# Substitutions in a minibinder against an ArsR-type helix-turn-helix protein

The binder covers a largely helical surface of its target, an HTH ArsR-type domain-containing protein. The surface comprises the target's C-terminal helix, the chain end just beyond it, and the tip of a neighbouring helix. The binder is a 63-residue miniprotein that meets it with two helices.

Target sequence: MTGGKKNPGVQKTAKTAVRGAKRQKQDALTVARAGLPDDETLYSLAEFFNLFGDTTRVKILCALFRSELCVGDIAELLNLTQSAASHQLRMLRNGKLVKFRREGKTVYYSLDDAHVVSIIGQGMNHVTE

Starting binder sequence: SLSKEELKAEIKSSLAQFNALMERLKERLAKATSEEEAKKTASKMKALGEFMDSYKVWAARQQ

The predicted pose of the binder on its target:
């Protein structure tokens, strides 16, 4: 049943079309693969965005737009226990989304830098479009 | 990190974007053809307005 494989006129046309479509898909795949950052960078980026993928953490970040707040203020404002607020603030601090300073006996939290605000702002633009 | 000049430009650009979106939402609300569309649009305007107020407070602290 192999004689049909060497009928270039018909099979060549069909094989050329299939091979052309496969090559075009391979070119697109090659371009896509070349554009991907390495896995370690993608993992770090995903972990970074996961910090924003929580309503409680986004509420904390938004609350900090207007003022620095201590753990007690954040817990009260968002109806969290002190333990829950502390946990969330530790996650945000470890992810460099918030920073703190000490004033006497009180520790105040604030947004780490302008990138945090820019990311939230772009997210707000998107969800309100 | 951004320089102070770059940060001022970013703030100005962001506020322009927020204002432009608010104007589009106002127009969409005025042209809404259903109660559902009007309610969704009004809710978005409220959320955006509250966020813009907070953003402006933050922006003022950067100067």
């Amino acid at each position: 049943m192999t004689g049909g494989k060497k009928n270039p006129g018909v099979q060549k046309t069909a094989k050329t079309a299939v091979r052309g479509a496969k090559r075009q898909k391979q070119d697109a795949l090659t371009v896509a693969r070349a554009g991907l950052p390495d896995d370690e960078t993608l993992y770090s980026l995903a972990e970074f965005f996961n910090l924003f993928g929580d309503t409680t953490r986004v509420k904390i970040l938004c609350a900090l737009f207007r003022s620095e707040l201590c753990v007690g203020d954040i817990a009260e404002l968002l109806n969290l226990t002190q333990s829950a607020a502390s946990h969330q603030l530790r996650m945000l601090r470890n992810g460099k989304l918030v920073k703190f300073r000490r004033e006497g006996k009180t520790v105040y939290y604030s947004l780490d830098d302008a990138h945090v605000v820019s990311i939230i702002g772009q997210g707000m633009n998107h969800v309100t479009e | 990190s951004l320089s102070k000049e770059e940060l001022k430009a970013e703030i100005k650009s962001s506020l322009a974007q927020f204002n432009a979106l608010m104007e589009r939402l106002k127009e969409r609300l005025a042209k809404a053809t259903s109660e559902e569309e009007a309610k969704k649009t009004a809710s978005k305007m409220k959320a955006l307005g509250e966020f813009m107020d907070s953003y402006k407070v933050w922006a003022a602290r950067q100067q």

All structures and outcomes here come from computation, and none has been measured.

At the start, the binder's first helix lays Q17, F18 and L21 along the stretch from target G121 to E129. From the second helix, binder F51, Y55 and W58 cover a hydrophobic patch around target F65 and V117. Binder S54, V57 and R61 surround target R66, while binder K44 reaches the target's chain end.

Each mutant is built on the running best, initially the starting design, and compared with it. Substitutions always refer to the binder.

## K44P + V57I + R61V

All three positions lie in the second helix. Binder K44 rests against target T128 and hydrogen-bonds to the backbone of target E129. Binder V57 touches target R66, and binder R61 hydrogen-bonds to that residue's backbone.

The model's output for this mutant is impaired binding, and the starting design is retained. No reliable bound structure emerges. Proline tends to disrupt helices, and neither proline nor valine has a side chain that can donate a hydrogen bond. Either effect could contribute, but the substitutions are not separated here.

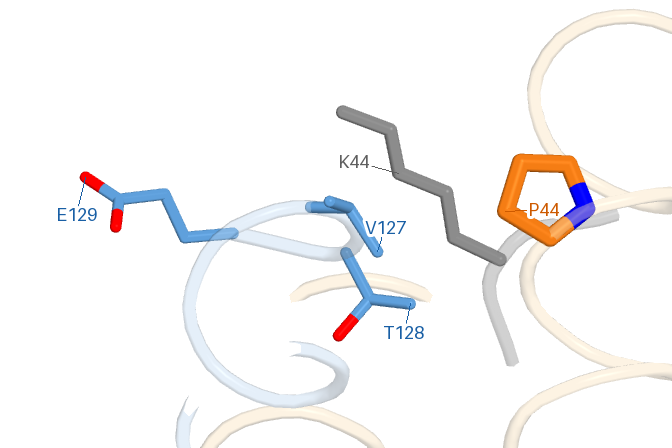
K44P is shown near target V127, T128 and E129, with the old side chain gray, the new one orange and target residues blue, as in all the close-ups. Only one of the repeated predictions is pictured each time, with dashes for its possible hydrogen bonds; a bond that most other predictions lack is treated as absent in the text.

## Q17H + L48F + W58Y

Binder Q17, in the first helix, hydrogen-bonds to target N125. In the second helix, binder L48 grazes target T128, and binder W58 covers target F65, A114 and V117.

Carrying these substitutions, the binder is predicted to bind worse than the running best, so they are dropped. Its placement on the target is uncertain. Tyrosine offers less hydrophobic surface than tryptophan and may cover the patch less well, although the other two changes could also be responsible.

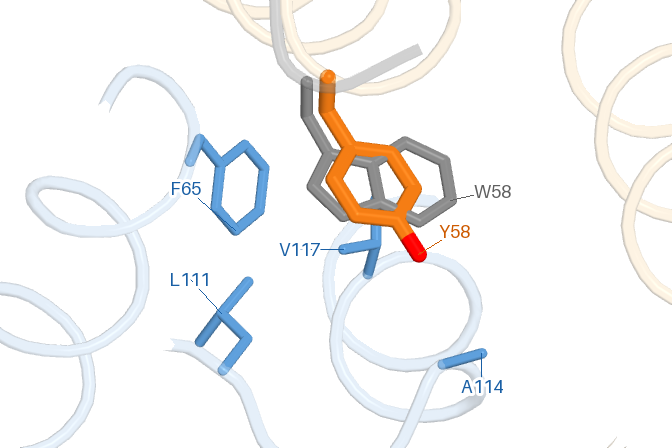
W58Y is shown with target F65, L111, A114 and V117.

## L21N

Binder L21, in the first helix, lies against target N125, T128 and E129.

Think of L21N as a predicted upgrade to binding; this mutant becomes the running best. Binder N21 keeps contact with target N125, hydrogen-bonds to both its backbone and its side chain, and also hydrogen-bonds to target T128. Binder Q17 loses its own bond to target N125.

The likely explanation is a better chemical match. Leucine covers these polar groups without offering them partners, whereas the similarly sized asparagine can both donate and accept hydrogen bonds.

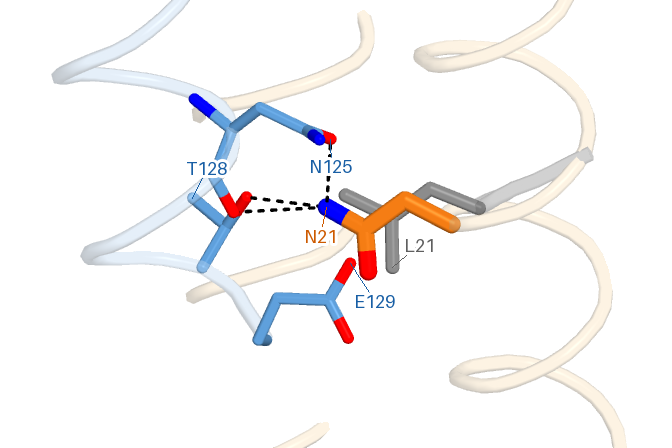
L21N is shown with target N125, T128 and E129.

## S54Q + Y55F + R61F

In the second helix, binder S54 touches and hydrogen-bonds to target R66, and binder Y55 contacts target V117. Binder R61 now hydrogen-bonds to the backbone of target F65 and R66.

With this set included, the binder is expected to fall far short of the running best, which stays unchanged. The model cannot place the mutant with confidence. Phenylalanine cannot reproduce arginine's hydrogen bonds, and glutamine may be too long for the space beside target R66, but neither explanation is isolated.

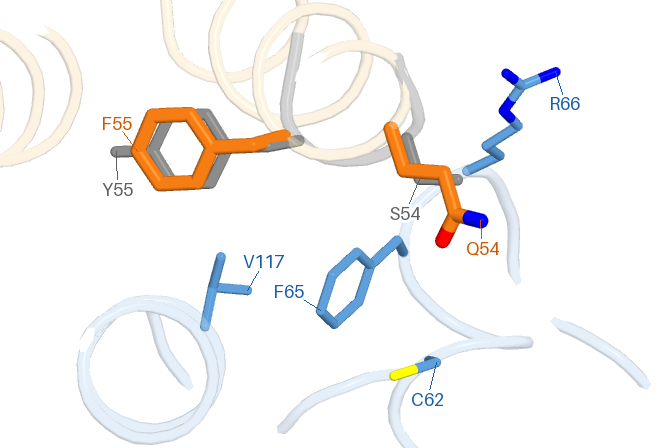
S54Q and Y55F are shown with target C62, F65, R66 and V117.

## F18Y

Binder F18, in the first helix, sets its ring against target G121 and N125.

F18Y is flagged as having little predicted effect on affinity, and it is not adopted here. Binder Y18 touches the same target residues. Glycine leaves an opening on a helix surface where a ring can lie, and both rings appear to use it, with the added hydroxyl finding no steady partner.

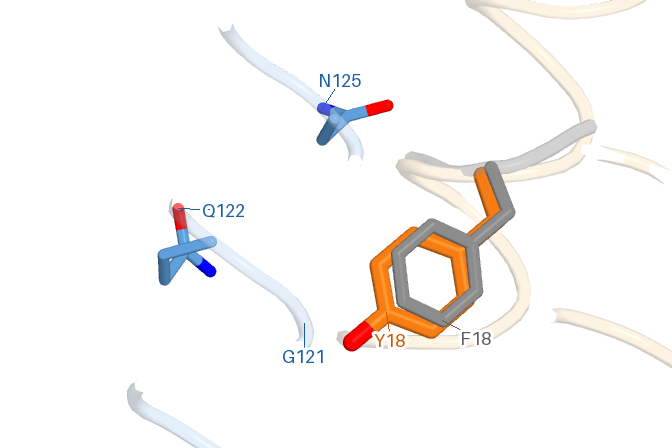
F18Y is shown with target G121, Q122 and N125.

## N21D

Binder N21 sits against target N125 and hydrogen-bonds to its backbone, its side chain and target T128.

Note that N21D is expected to weaken the complex greatly, so asparagine stays. No dependable binding arrangement is found. Aspartate has nearly the same shape, but it lacks the amide hydrogen-bond donor and brings a negative charge close to the acidic target E129. Together with the leucine comparison, this suggests that the site favors a neutral polar group able to donate hydrogen bonds.

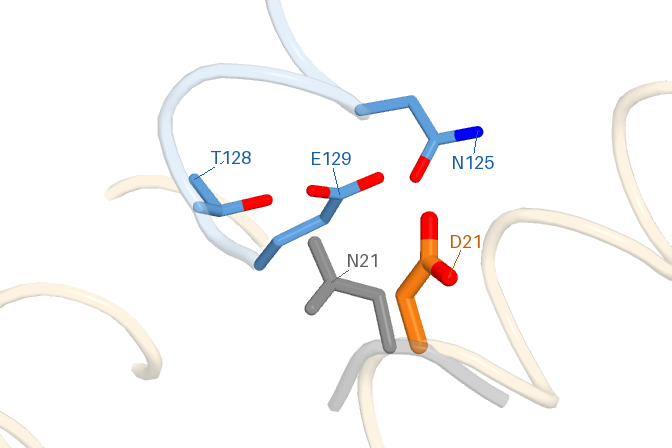
N21D is shown with target N125, T128 and E129.

## R24K

Binder R24 lies in the first helix and has no persistent contact with the target.

The model returns essentially unaltered binding for R24K, and arginine is kept. Binder K24 makes no lasting contact either. Exchanging one long, positive side chain for another probably matters little while neither engages the target.

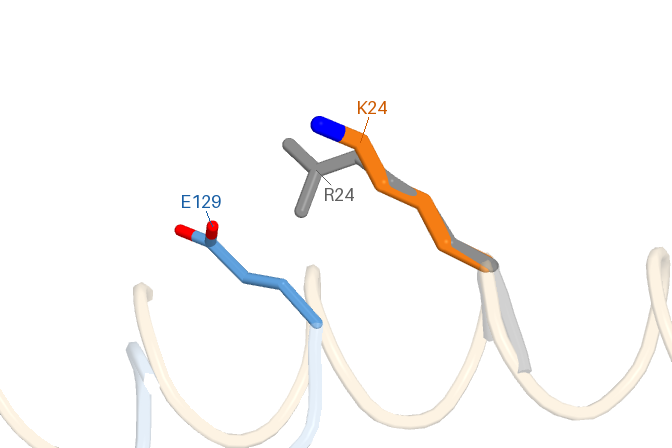
R24K is shown with target E129.

## A16S + F51M + D53A

Binder A16, in the first helix, makes no steady target contact. In the second helix, binder F51 nestles among target F65, I120, G121 and M124, while binder D53 only brushes target R66.

This mutant is predicted to bind worse than the running best and is set aside. Binder M51 retains target F65 and M124 but loses I120 and G121. Binder S16 remains out of contact, A53 still brushes target R66, and binder R61 now leans against that arginine too.

A flexible methionine plausibly fills the hydrophobic site less completely than a broad ring. Removing a negative charge near target R66 may also matter, so the loss cannot be assigned to F51M alone.

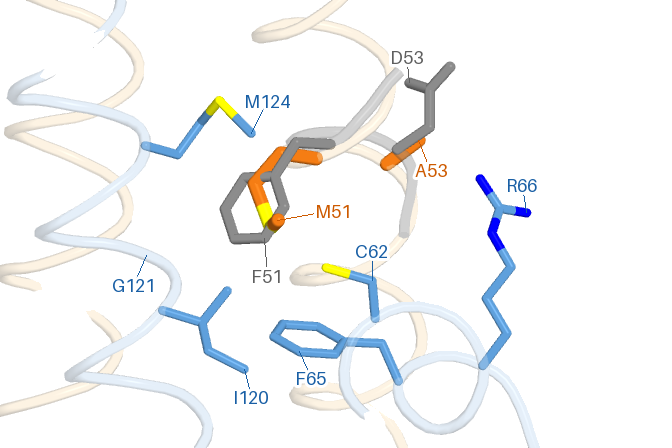
F51M and D53A are shown with target C62, F65, R66, I120, G121 and M124.

## F18Y + S54A + Y55L

Binder F18 lies over target G121 and N125. On the second helix, binder S54 touches and hydrogen-bonds to target R66, and binder Y55 meets target V117.

The combination amounts to a predicted upgrade in binding, and all three substitutions pass into the running best. Binder Y18 keeps the ring contacts and adds a hydrogen bond to the backbone of target Q122. Binder A54 fits against target F65 and R66, while binder L55 lightly touches target F65 and V117. The backbone of binder E50 gains a hydrogen bond to target R66, and binder R61 loses its bond to the R66 backbone.

Because F18Y alone was neutral, the gain probably involves position 54, position 55 or their interplay with Y18. Alanine and leucine both favor helices, and their smaller size may let the second helix settle more comfortably.

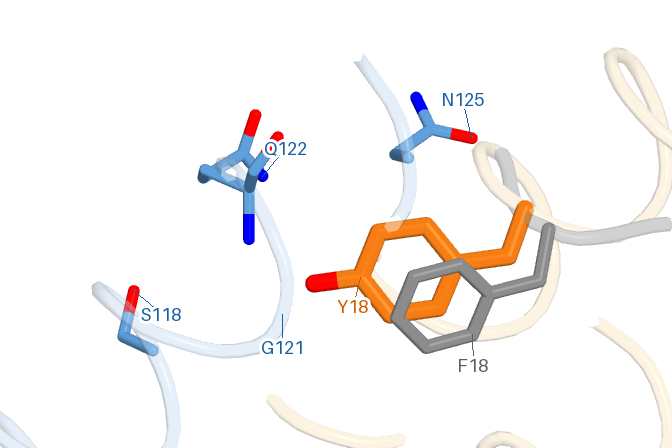
F18Y is shown with target S118, G121, Q122 and N125.

## L2P + A20G + L25R

Binder L2, in the N-terminal loop, and A20, in the first helix, have no steady target contacts. Binder L25, further along that helix, just reaches target T128.

With these substitutions present, the binder is expected to outbind the running best, and it takes that place. Binder R25 lies against target E129 and forms a salt bridge with it, and binder R24 now bridges to the same glutamate. Binder P2 and G20 stay clear of the target, and binder Y18 loses its bond to target Q122.

Positive charge beside the target's acidic end is the most evident explanation. L25R is not tested alone, however, and the other substitutions could act through the binder's shape.

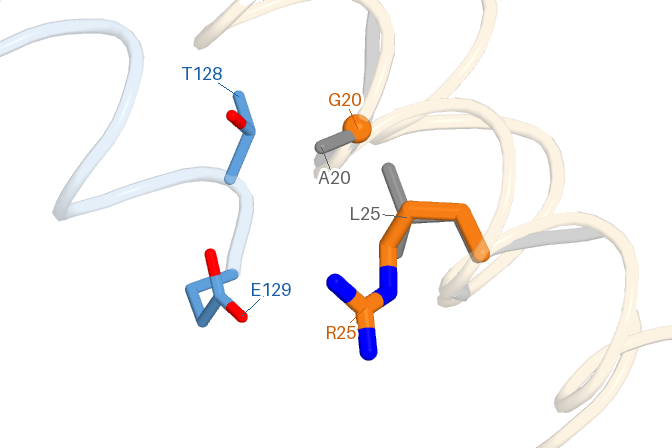
L25R and A20G are shown with target T128 and E129.

## L55I

Binder L55, in the second helix, makes only glancing contact with target F65 and V117.

The flag on L55I is a large predicted loss of affinity, so leucine remains. Binder I55 presses against target F65 and no longer reaches V117. This modest shift does not explain so large an effect. Unlike leucine and the original tyrosine, isoleucine branches next to the backbone, which may disturb how the helix sits.

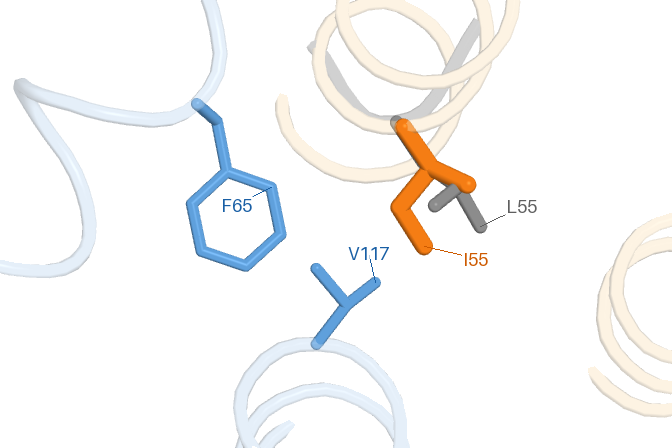
L55I is shown with target F65 and V117.

## R25Q + K44Y + R61E

Binder R25 forms a salt bridge with target E129, while binder K44 touches target T128 and hydrogen-bonds to the E129 backbone. Binder R61 bonds to the backbone of target F65 and lies against target S67.

These substitutions are expected to weaken the complex severely and are not carried forward. The bound arrangement becomes uncertain. Three positive charges disappear together, two of them near target E129, and the new glutamate could be repelled by target E68. The combined loss is chemically plausible, but each share is unknown.

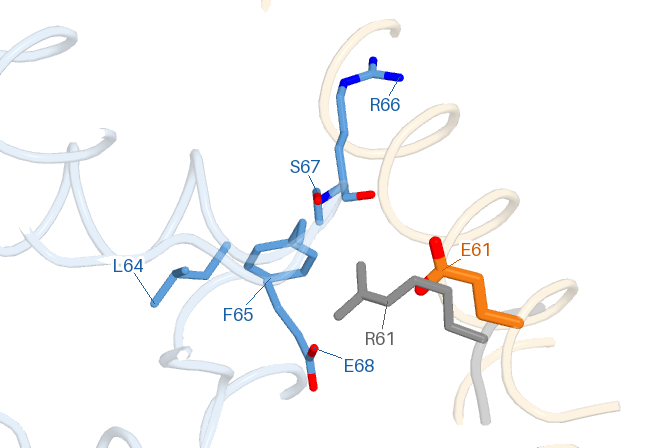
R61E is shown with target L64, F65, R66, S67 and E68, with the mutant superimposed on the earlier design's pose.

## L7F

Binder L7, early in the first helix, makes slight contact with target A114.

The model reports strongly impaired binding for L7F, leaving the running best in place. Binder F7 actually makes fuller contact with target A114, so the contacts do not account for the result. The larger ring may disturb the binder's own packing or its approach to the target.

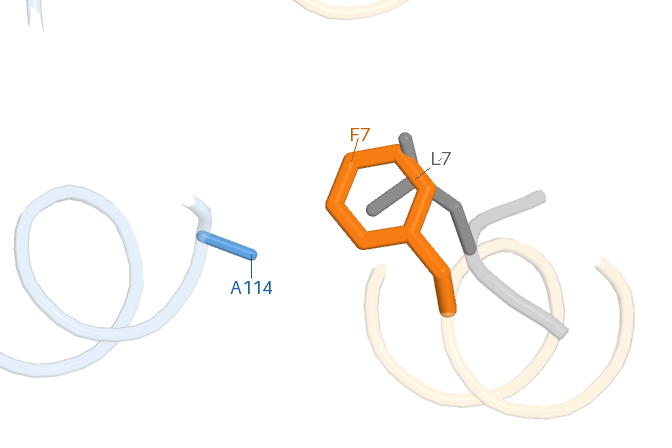
L7F is shown with target A114.

## R61N

Binder R61, near the end of the second helix, hydrogen-bonds to the backbone of target F65 and rests against target S67.

Carrying R61N, the binder is predicted to bind less well than the running best, and arginine is retained. Binder N61 loses both interactions and only skims target R66. Binder Y18 regains its bond to the backbone of target Q122, without making up the difference.

Asparagine can donate hydrogen bonds but is probably too short to do so here. Arginine's reach, and perhaps its charge, appear to suit this edge of the site.

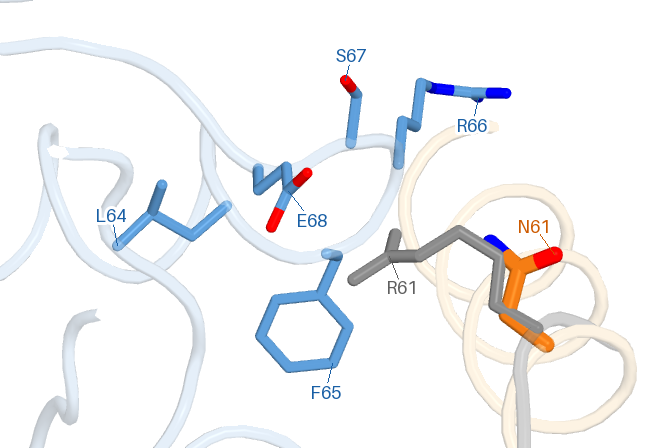
R61N is shown with target L64, F65, R66, S67 and E68.

## L7K + N21D + R25W

All three positions lie in the first helix. Binder L7 grazes target A114. Binder N21 hydrogen-bonds to target N125 and T128 and touches E129, with which binder R25 forms a salt bridge.

This set is best read as a major predicted downgrade to binding, and it is discarded. No trustworthy complex is obtained. N21D alone caused a large predicted loss in an earlier design and may suffice here. Tryptophan also cannot form the salt bridge, but its effect and that of L7K remain unresolved.

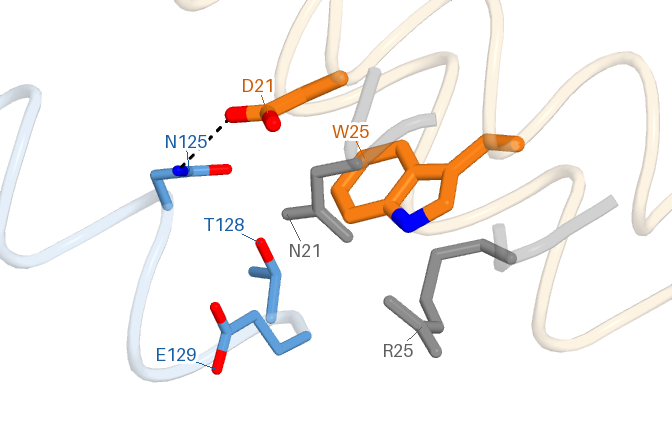
N21D and R25W are shown with target N125, T128 and E129.

## L48F + L55I + R61H

Along the second helix, binder L48 now sits against target T128, and binder L55 lightly touches target F65 and V117. Binder R61 contacts target S67 and bonds to the F65 backbone.

As long as this set is included, the binder is expected to underperform the running best by a wide margin, so it is not adopted. The model settles on no clear placement. L55I alone gives a large predicted loss, and histidine lacks arginine's reach. L48F appears only alongside other substitutions, so its own effect is unknown.

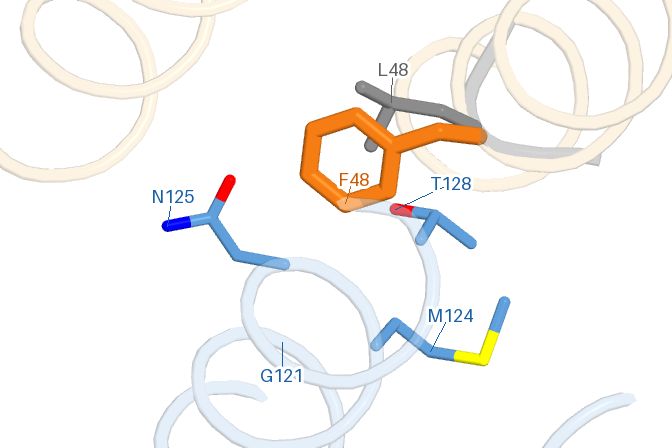
L48F is shown with target G121, M124, N125 and T128.

## Q17L + L55Y + W58R

Binder Q17, in the first helix, now hydrogen-bonds to target Q122. In the second helix, binder L55 brushes target F65 and V117, and binder W58 covers both along with target A114.

This mutant is flagged for a large predicted drop in affinity, and the running best stands. Its bound position cannot be established. Arginine would put a charge on a hydrophobic patch, and leucine cannot keep the glutamine's hydrogen bond. Tyrosine at position 55 was accommodated in earlier designs, which makes W58R a likelier cause, though an unproven one.

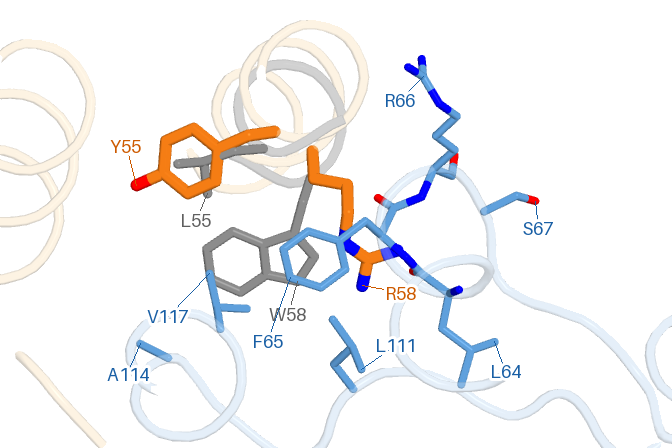
W58R and L55Y are shown with target L64, F65, R66, S67, L111, A114 and V117, with the mutant superimposed on the earlier design's pose.

## The resulting design

The best design overall carries L2P + F18Y + A20G + L21N + L25R + S54A + Y55L. It is predicted to bind far better than the starting design, and its interface is modelled with confidence.

Final binder sequence: SPSKEELKAEIKSSLAQYNGNMERRKERLAKATSEEEAKKTASKMKALGEFMDALKVWAARQQ

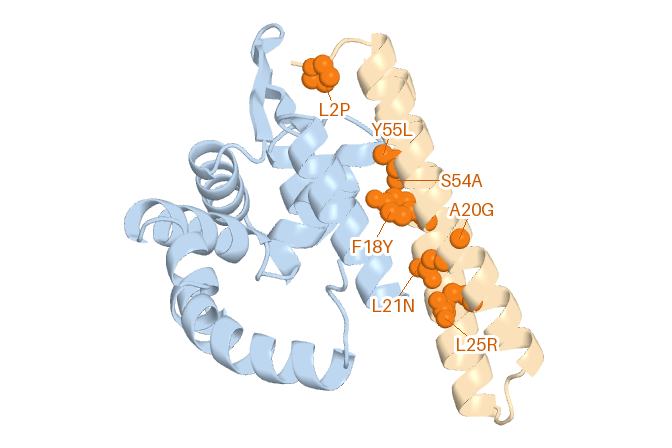
The final complex is shown with the target pale blue, the binder pale orange and the side chains that differ from the start as orange spheres.

## What this target wants from a binder

The predictions favor large aromatic side chains over the target's hydrophobic patch. Binder F51 covers target F65, I120, G121 and M124, and binder W58 covers target F65, A114 and V117, although neither position is varied alone. Nearby, they favor a compact A54 with L55. At binder position 18, either phenylalanine or tyrosine suits the surface over target G121.

Toward the target's C-terminus, the predictions favor polar and positive partners. The clearest case is the neutral amide of binder N21, which hydrogen-bonds to target N125 and T128. Binder R24, R25 and K44 gather around target E129, supported by binder L48 against target T128 and binder Q17 bonding to target Q122. At the opposite edge, the long side chain of binder R61 reaches the backbone of target F65.

The predictions argue most directly against aspartate at binder position 21, isoleucine at 55, phenylalanine at 7 and a short asparagine at 61. Combined substitutions also counsel against replacing the rings at 51 and 58 or removing positive charge near target E129.